# Editing a minibinder against pyrimidine/purine nucleoside phosphorylase

The target was a bacterial pyrimidine/purine nucleoside phosphorylase.

Target sequence: MSDKFDNVSVGKKANVFFDGKCVSHSVFFPDGSRKTVGVILPGSQLTFNVGAPELMEITSGTCDVKIAGEAAFKTYTAGTSFKVAENGSFDIHAKDEVNYVCSFG

Starting binder sequence: ESILDRYDRALRELNEFRRRAKAAGEPPSAWSDYDQIMEYFQGALSQRIKDLRDRGLSEEEIERALRRDREFRRFLDELDREVARLRRLQ

Predicted structure:
């Protein structure tokens, strides 16, 4: 997977969640679609509630994720991903600095 | 209707508008606007709910706390107004 997006616009104002434990920027593609590129700080234990369906791709670090409705946490590392259904939620426990790309369905 | 149900219903309605826009062939920029609107309100409202749950409050206790939370109610009222505005554009 490429470590850069080409030909995109970047939102200057960061999206800041959970008192700064998760920070992202919106990235806008020529077709008008949006992704976010972000970081979750080490040791964070966060619960995200999503609206639109999401694909979370882990680009660095290690985290444990429990998607609502699933039985248990599962470990994700760089190059792995998980999907969250419309109006779903997930718990994410960052073991170290976790970087990600979030796409919306 | 509880304040939590009202919040959840508003988010579901925004998602319905998004689905209709996508199904109607509107460009990705149109449906990504709904995503940003949802993120704004979730950022303002969901953090407060999580803070209460982390303190071990029951759902009933959370409901009572949110009904007394002027800032939470103001954002929820704003969300309702935004949903009503978007509904008229459908």
């Amino acid at each position: 997977m490429s470590d850069k997006f080409d030909n995109v616009s970047v939102g200057k104002k960061a999206n800041v969640f959970f008192d700064g434990k998760c920070v992202s920027h919106s990235v806008f593609f020529p077709d008008g679609s949006r992704k976010t590129v972000g970081v979750i700080l080490p040791g964070s234990q966060l619960t995200f509630n999503v609206g639109a369906p999401e694909l979370m791709e882990i680009t660095s670090g290690t985290c444990d994720v429990k998607i609502a409705g699933e039985a248990a946490f599962k470990t994700y590392t760089a190059g792995t991903s998980f999907k969250v259904a419309e109006n779903g939620s997930f718990d994410i426990h960052a073991k170290d600095e976790v970087n990600y790309v979030c796409s919306f369905g | 209707e509880s304040i939590l149900d009202r919040y959840d219903r508003a988010l579901r309605e925004l998602n319905e508008f998004r689905r209709r826009a996508k199904a109607a062939g509107e460009p990705p920029s149109a449906w990504s606007d709904y995503d940003q609107i949802m993120e704004y309100f979730q950022g303002a409202l969901s953090q407060r709910i999580k803070d209460l749950r982390d303190r071990g409050l029951s759902e009933e206790e959370i409901e009572r706390a949110l009904r007394r939370d002027r800032e939470f109610r103001r954002f929820l009222d704003e969300l309702d107004r935004e949903v009503a505005r978007l509904r008229r554009l459908q």

All structures and binding outcomes described here were computed, and none was measured.

## Design 1: arginine 18 to threonine

With arginine 18 changed to threonine, the binder's predicted affinity fell sharply. In the starting design, the initial reference, this first-helix arginine lay against target Ala52 and hydrogen-bonded to the backbone of target Gly105. The variant could not be placed reliably, and threonine was probably too short to reach these partners.

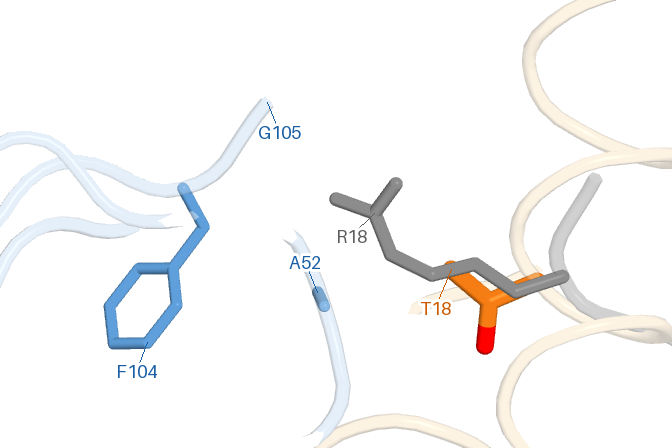
Arginine 18 (gray) to threonine (orange), overlaid on the reference pose, with target Ala52, Phe104 and Gly105 in blue. These views use one predicted model apiece and draw its polar contacts as dashes; a bond that most other predictions lack is treated as absent in the text.

## Design 2: arginine 19 to tyrosine

When arginine 19 was changed to tyrosine, modelled binding went down. The arginine, also on the first helix, had formed a salt bridge with target Glu86. No dependable complex emerged for the variant, but a rigid aromatic ring may have fitted poorly beside that carboxylate.

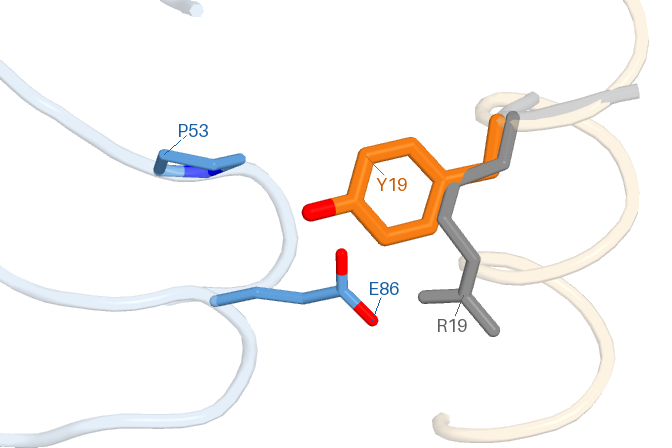
Arginine 19 to tyrosine, overlaid on the reference pose, with target Pro53 and Glu86.

## Design 3: arginine 19 to asparagine

The arginine 19 to asparagine variant showed a gain in predicted affinity and became the reference. A hydrogen bond to target Glu86 replaced the salt bridge, suggesting that a compact polar group served without a charge. Binder Arg12 now touched target Asn87, while binder Asp35 left target Phe104. Binder Asn15 traded its contacts with target Glu86 and Asn87 for a hydrogen bond to the backbone of target Ala52.

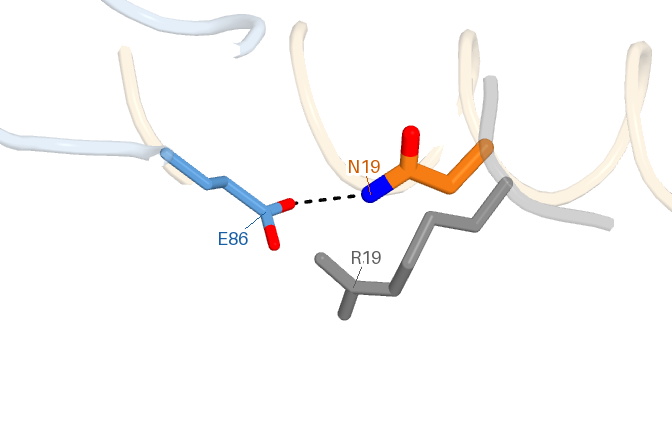
Arginine 19 to asparagine, with target Glu86.

## Design 4: glutamine 36 to tyrosine

Predicted binding worsened greatly with glutamine 36 changed to tyrosine. From the second helix, the glutamine had rested against target Phe28 and Arg34, both on strands. The variant's placement was uncertain, though the ring may have been too bulky for the space between helix and sheet.

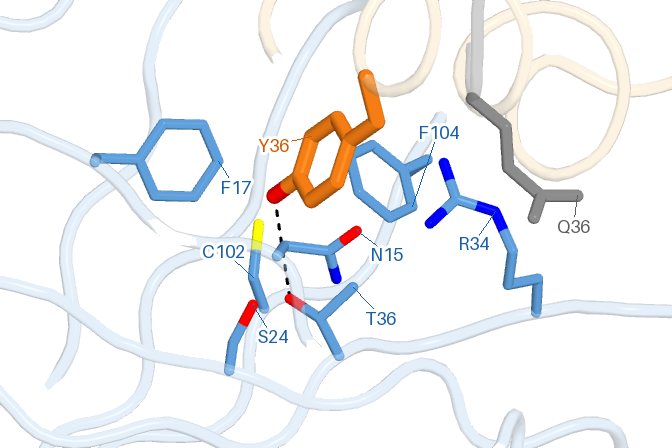
Glutamine 36 to tyrosine, with target residues including Phe17, Arg34, Thr36 and Phe104.

## Design 5: lysine 50 to arginine

For lysine 50 to arginine, the computed verdict was strongly unfavorable. This second-helix lysine had lain against target Phe18 and Leu46 and hydrogen-bonded to the backbone of target Gln45. Arginine kept the charge but gave no trustworthy complex, implying that lysine's slender chain and small tip mattered.

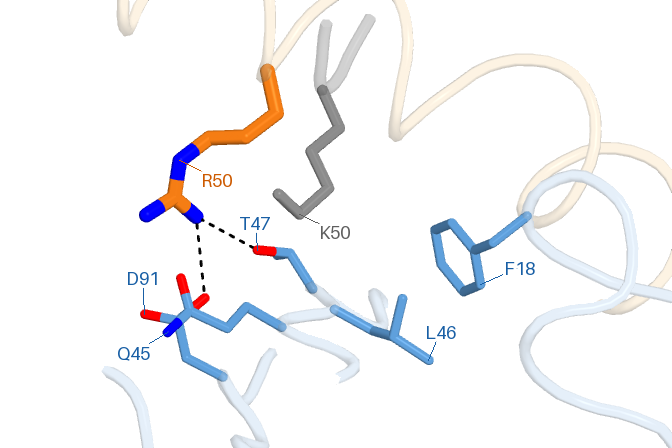
Lysine 50 to arginine, with target Phe18, Gln45, Leu46, Thr47 and Asp91.

## Design 6: arginine 18 to tyrosine

Following the edit of arginine 18 to tyrosine, modelled binding was severely impaired, and the binder's position was unresolved. Tyrosine is large, but it presumably could not imitate the flexible chain and guanidinium group with which arginine met target Ala52 and the Gly105 backbone.

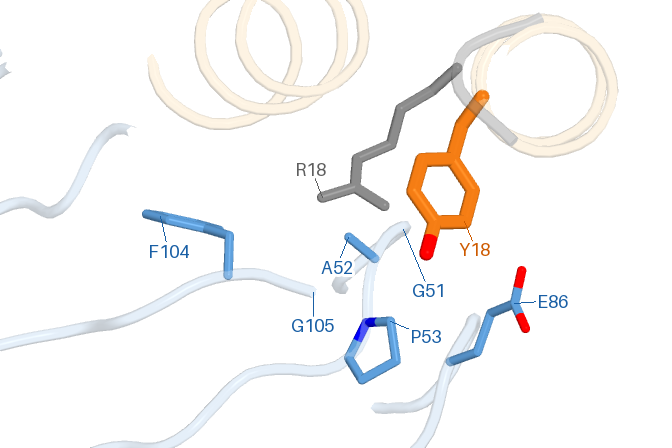
Arginine 18 to tyrosine, with target residues including Ala52, Pro53 and Gly105.

## Design 7: arginine 18 to asparagine

With arginine 18 changed to asparagine, predicted affinity dropped steeply, and no reliable arrangement was found. Asparagine can donate hydrogen bonds but probably fell short of target Gly105. Together, the substitutions suggested that this site needed arginine's reach, its charge, or both.

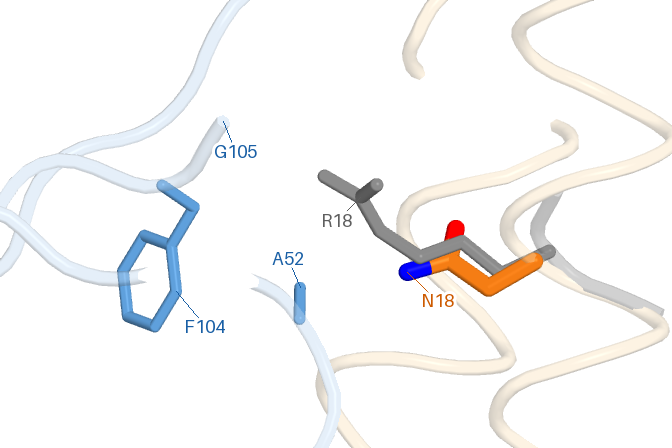
Arginine 18 to asparagine, overlaid on the reference pose, with target Ala52, Phe104 and Gly105.

## Design 8: glycine 43 to tryptophan

When glycine 43 was changed to tryptophan, computed binding declined heavily. The glycine, on the second helix, had only grazed target Val16 and Phe17. The variant had no well-defined placement, and the indole may have obstructed the close approach of the helix.

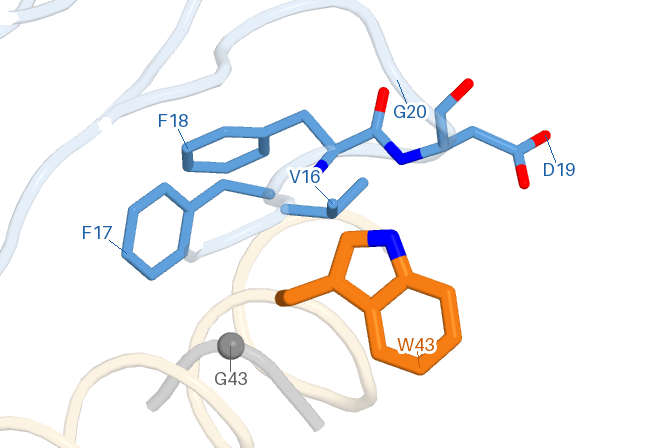
Glycine 43 to tryptophan, with target Val16 through Gly20.

## Design 9: glutamate 39 to threonine

The glutamate 39 to threonine variant showed a large loss in predicted affinity. This second-helix glutamate had formed a salt bridge with target Arg34 and leaned on target Phe104. The new complex was too uncertain to interpret, but short, neutral threonine could not supply that charge pairing, a likely cause of the loss.

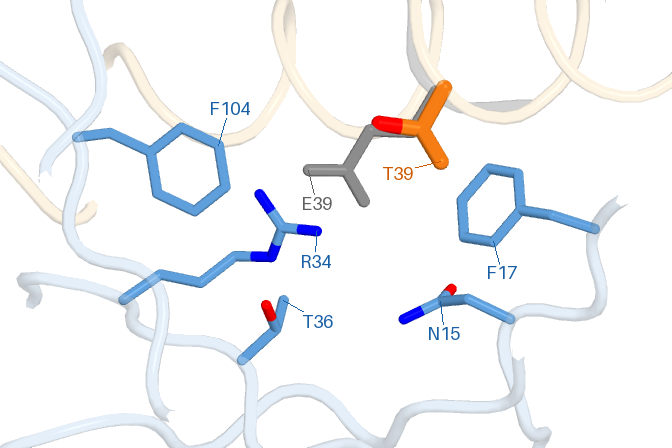
Glutamate 39 to threonine, overlaid on the reference pose, with target residues including Phe17, Arg34 and Phe104.

## Design 10: glycine 43 to phenylalanine

Modelled binding became much worse with glycine 43 changed to phenylalanine. Like tryptophan, it yielded no credible complex. Although the nearby target Val16 and Phe17 are hydrophobic, there was apparently no room beside them for an aromatic side chain.

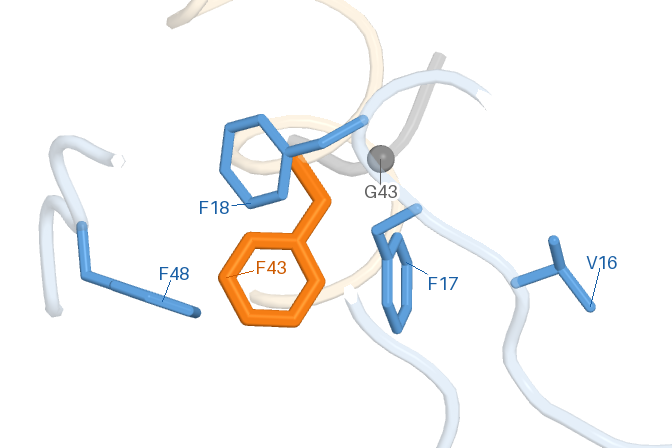
Glycine 43 to phenylalanine, with target Val16, Phe17, Phe18 and Phe48.

## Design 11: serine 29 to tyrosine

For serine 29 to tyrosine, the binding prediction was markedly unfavorable. Near the start of the second helix, the serine had nestled against target Gly32, their backbones joined by a hydrogen bond. The variant could not be positioned with confidence, perhaps because the ring kept the backbones apart.

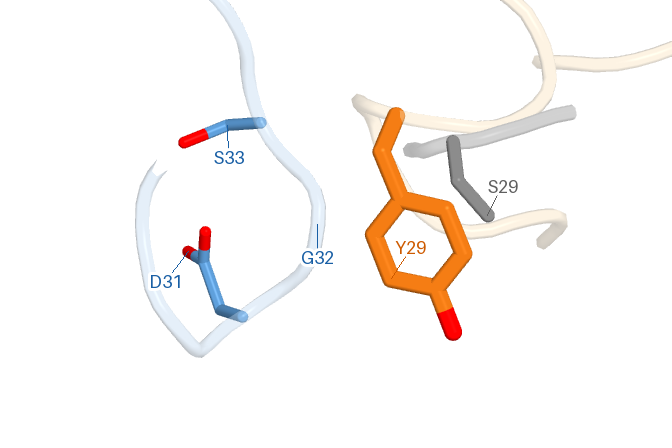
Serine 29 to tyrosine, overlaid on the reference pose, with target Asp31, Gly32 and Ser33.

## Design 12: serine 29 to valine

Following the edit of serine 29 to valine, predicted binding was greatly weakened and the bound geometry unclear. Even this modest, branched side chain was not tolerated, suggesting that the approach to target Gly32 depended on serine's small size or polarity.

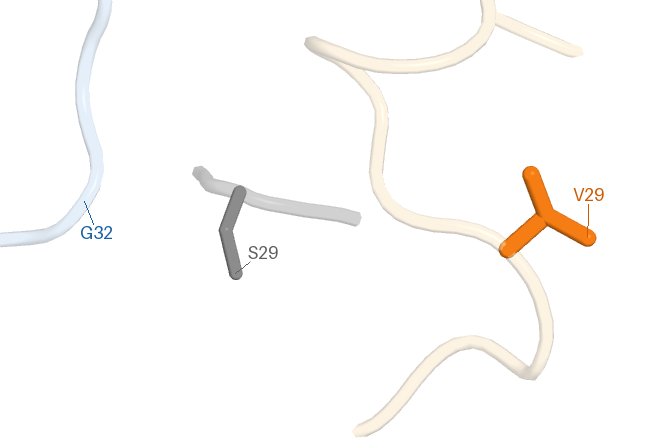
Serine 29 to valine, overlaid on the reference pose, with target Gly32.

## Design 13: glutamine 42 to asparagine

With glutamine 42 changed to asparagine, predicted affinity rose. This second-helix position kept its hydrogen bond to the backbone of target Asn49 and now also packed against that residue, so the shorter amide seemed to fit more snugly. Binder Asn15 regained target Glu86 and Asn87 and moved its backbone-directed hydrogen bond from target Ala52 to Gly51, while binder Arg12 left target Asn87. The design, carrying Asn19 and Asn42, became the reference.

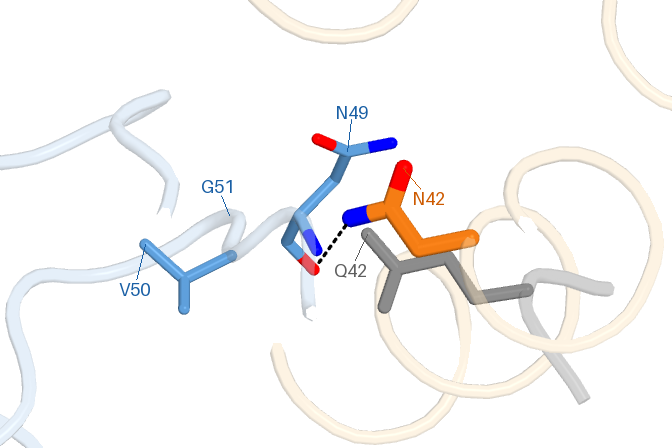
Glutamine 42 to asparagine, with target Asn49, Val50 and Gly51.

## Design 14: proline 28 to lysine

When proline 28 was changed to lysine, modelled binding went up. At the start of the second helix, lysine preserved proline's contacts with target Gly32 and Ser33 and added a salt bridge to target Asp31, a plausible source of the gain. Farther along, binder Ser46 gained packing against target Phe18 and a hydrogen bond to target Asn49, and binder Gln47 bonded to the backbone of target Asp19, although binder Asn42 lost its hydrogen bond. Lys28 joined the earlier accepted edits in the new reference.

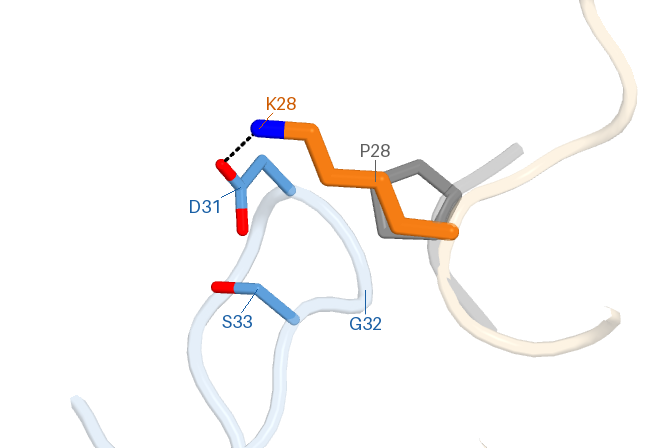
Proline 28 to lysine, with target Asp31, Gly32 and Ser33.

## Design 15: aspartate 54 to arginine

The aspartate 54 to arginine variant suffered a large loss in computed affinity. This second-helix aspartate had made no persistent contact with the target, and the variant's placement was unreliable, so the contacts did not explain the result.

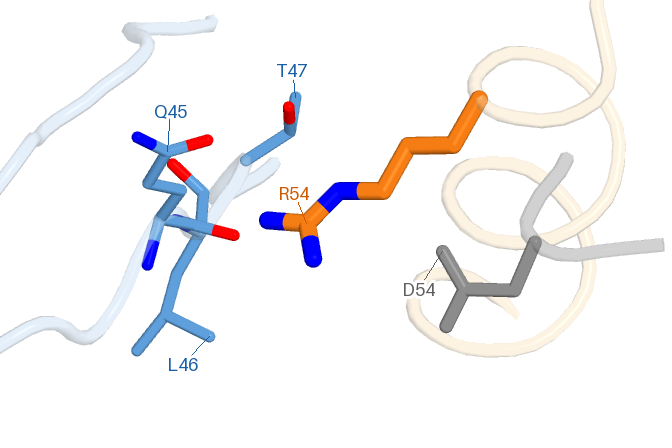
Aspartate 54 to arginine, overlaid on the reference pose, with target Gln45, Leu46 and Thr47.

## Design 16: serine 46 to glycine

Predicted binding deteriorated sharply with serine 46 changed to glycine, and no convincing complex remained. The edit removed the side chain at a position that had met target Phe18 and hydrogen-bonded to target Asn49. Glycine's flexibility may also have loosened the second helix.

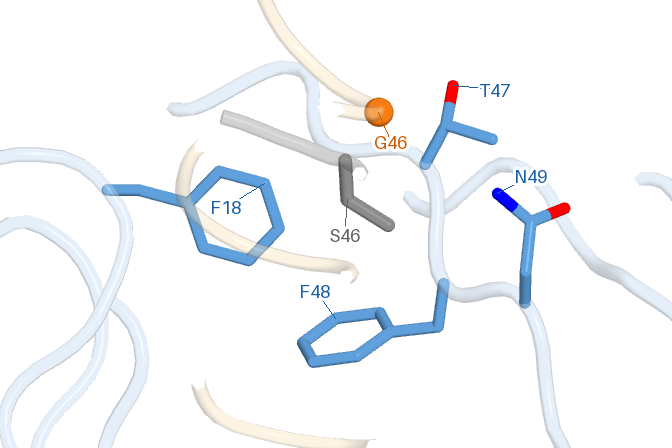
Serine 46 to glycine, with target Phe18, Thr47, Phe48 and Asn49.

## Design 17: serine 32 to asparagine

For serine 32 to asparagine, the modelled verdict was unfavorable. This second-helix serine had only brushed target Gly32 and Arg34, whereas asparagine hydrogen-bonded to the former's backbone and pressed against the latter. However, binder Ser29 lost its own bond to target Gly32, and binder Ser46 and Lys50 left target Phe18. These losses seemingly outweighed the gains, which included restored contacts from binder Asn42 and Lys50 to target Asn49 and Thr47, respectively.

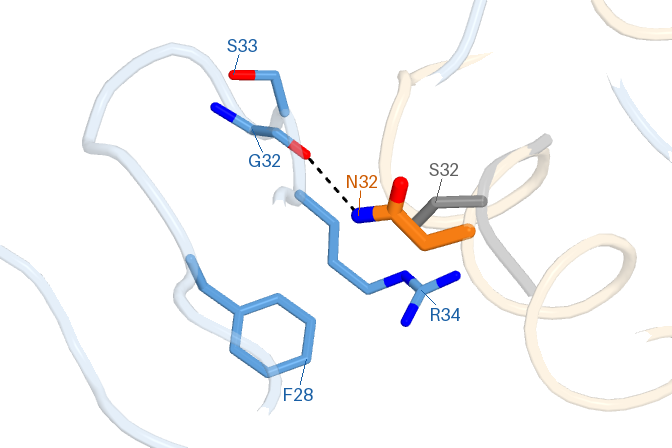
Serine 32 to asparagine, with target Phe28, Gly32, Ser33 and Arg34.

## Design 18: glutamine 36 to methionine

Following the edit of glutamine 36 to methionine, predicted binding was impaired. Glutamine touched target Arg34 in the reference, and methionine also reached target Phe28. Binder Asn42 and Lys50 regained the same contacts as in the preceding design, but binder Ser46 lost its hold on target Phe18 and Asn49, which may have cost more than the added packing returned.

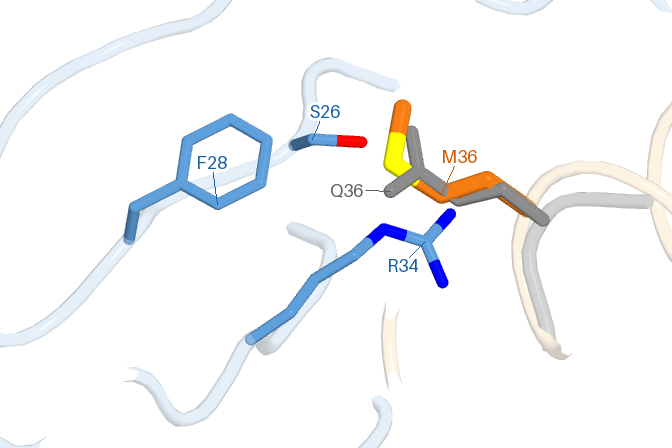
Glutamine 36 to methionine, with target Ser26, Phe28 and Arg34.

## Design 19: asparagine 15 to serine

With asparagine 15 changed to serine, predicted affinity held roughly steady, and the reference was retained. The first-helix asparagine had touched target Glu86 and hydrogen-bonded to target Asn87 and the Gly51 backbone. Serine bonded to target Glu86 and Asn87, apparently an even exchange.

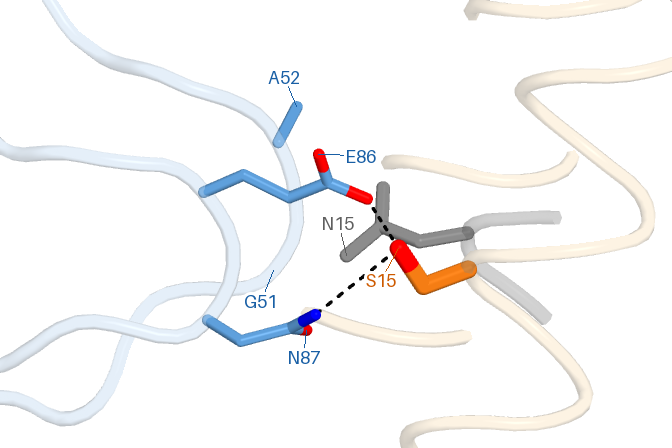
Asparagine 15 to serine, with target Gly51, Ala52, Glu86 and Asn87.

## The final design and the target's preferences

Design 14 was the best overall, combining arginine 19 to asparagine, glutamine 42 to asparagine and proline 28 to lysine. It was predicted to bind far better than the starting design, with a confidently modelled interface.

Final binder sequence: ESILDRYDRALRELNEFRNRAKAAGEPKSAWSDYDQIMEYFNGALSQRIKDLRDRGLSEEEIERALRRDREFRRFLDELDREVARLRRLQ

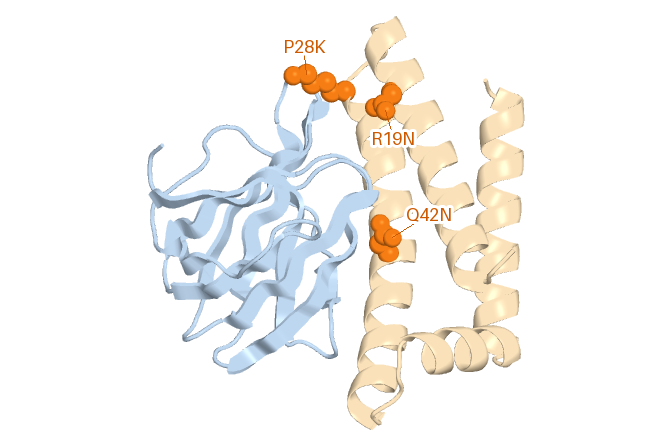
The final complex, with the target in pale blue, the binder in pale orange and the side chains that differ from the start as orange spheres.

On the binder's first helix, the predictions favored a long, positive arginine at position 18, reaching target Ala52 and Gly105. Facing the target loop at Glu86 and Asn87, they favored compact polar residues: asparagine at 19, and asparagine or serine at 15.

On the second helix, they favored complementary charges, with binder Lys28 opposite target Asp31 and binder Glu39 opposite target Arg34. Small polar residues suited the close contacts, namely binder Ser29 at target Gly32 and binder Asn42 and Ser46 at target Asn49. Glutamine was preferred at 36 and lysine at 50. Binder Ser46, Gln47 and Lys50 gathered around target Phe18, and binder Met38 covered target Gly51 and Ala52, although positions 38 and 47 were never varied.

The predictions argued against aromatic residues at binder positions 18, 19, 29, 36 and 43, against valine at 29 and glycine at 46, and against arginine at 50 or 54. They also disfavored edits at 32 and 36 that added local contacts while giving up packing against target Phe18.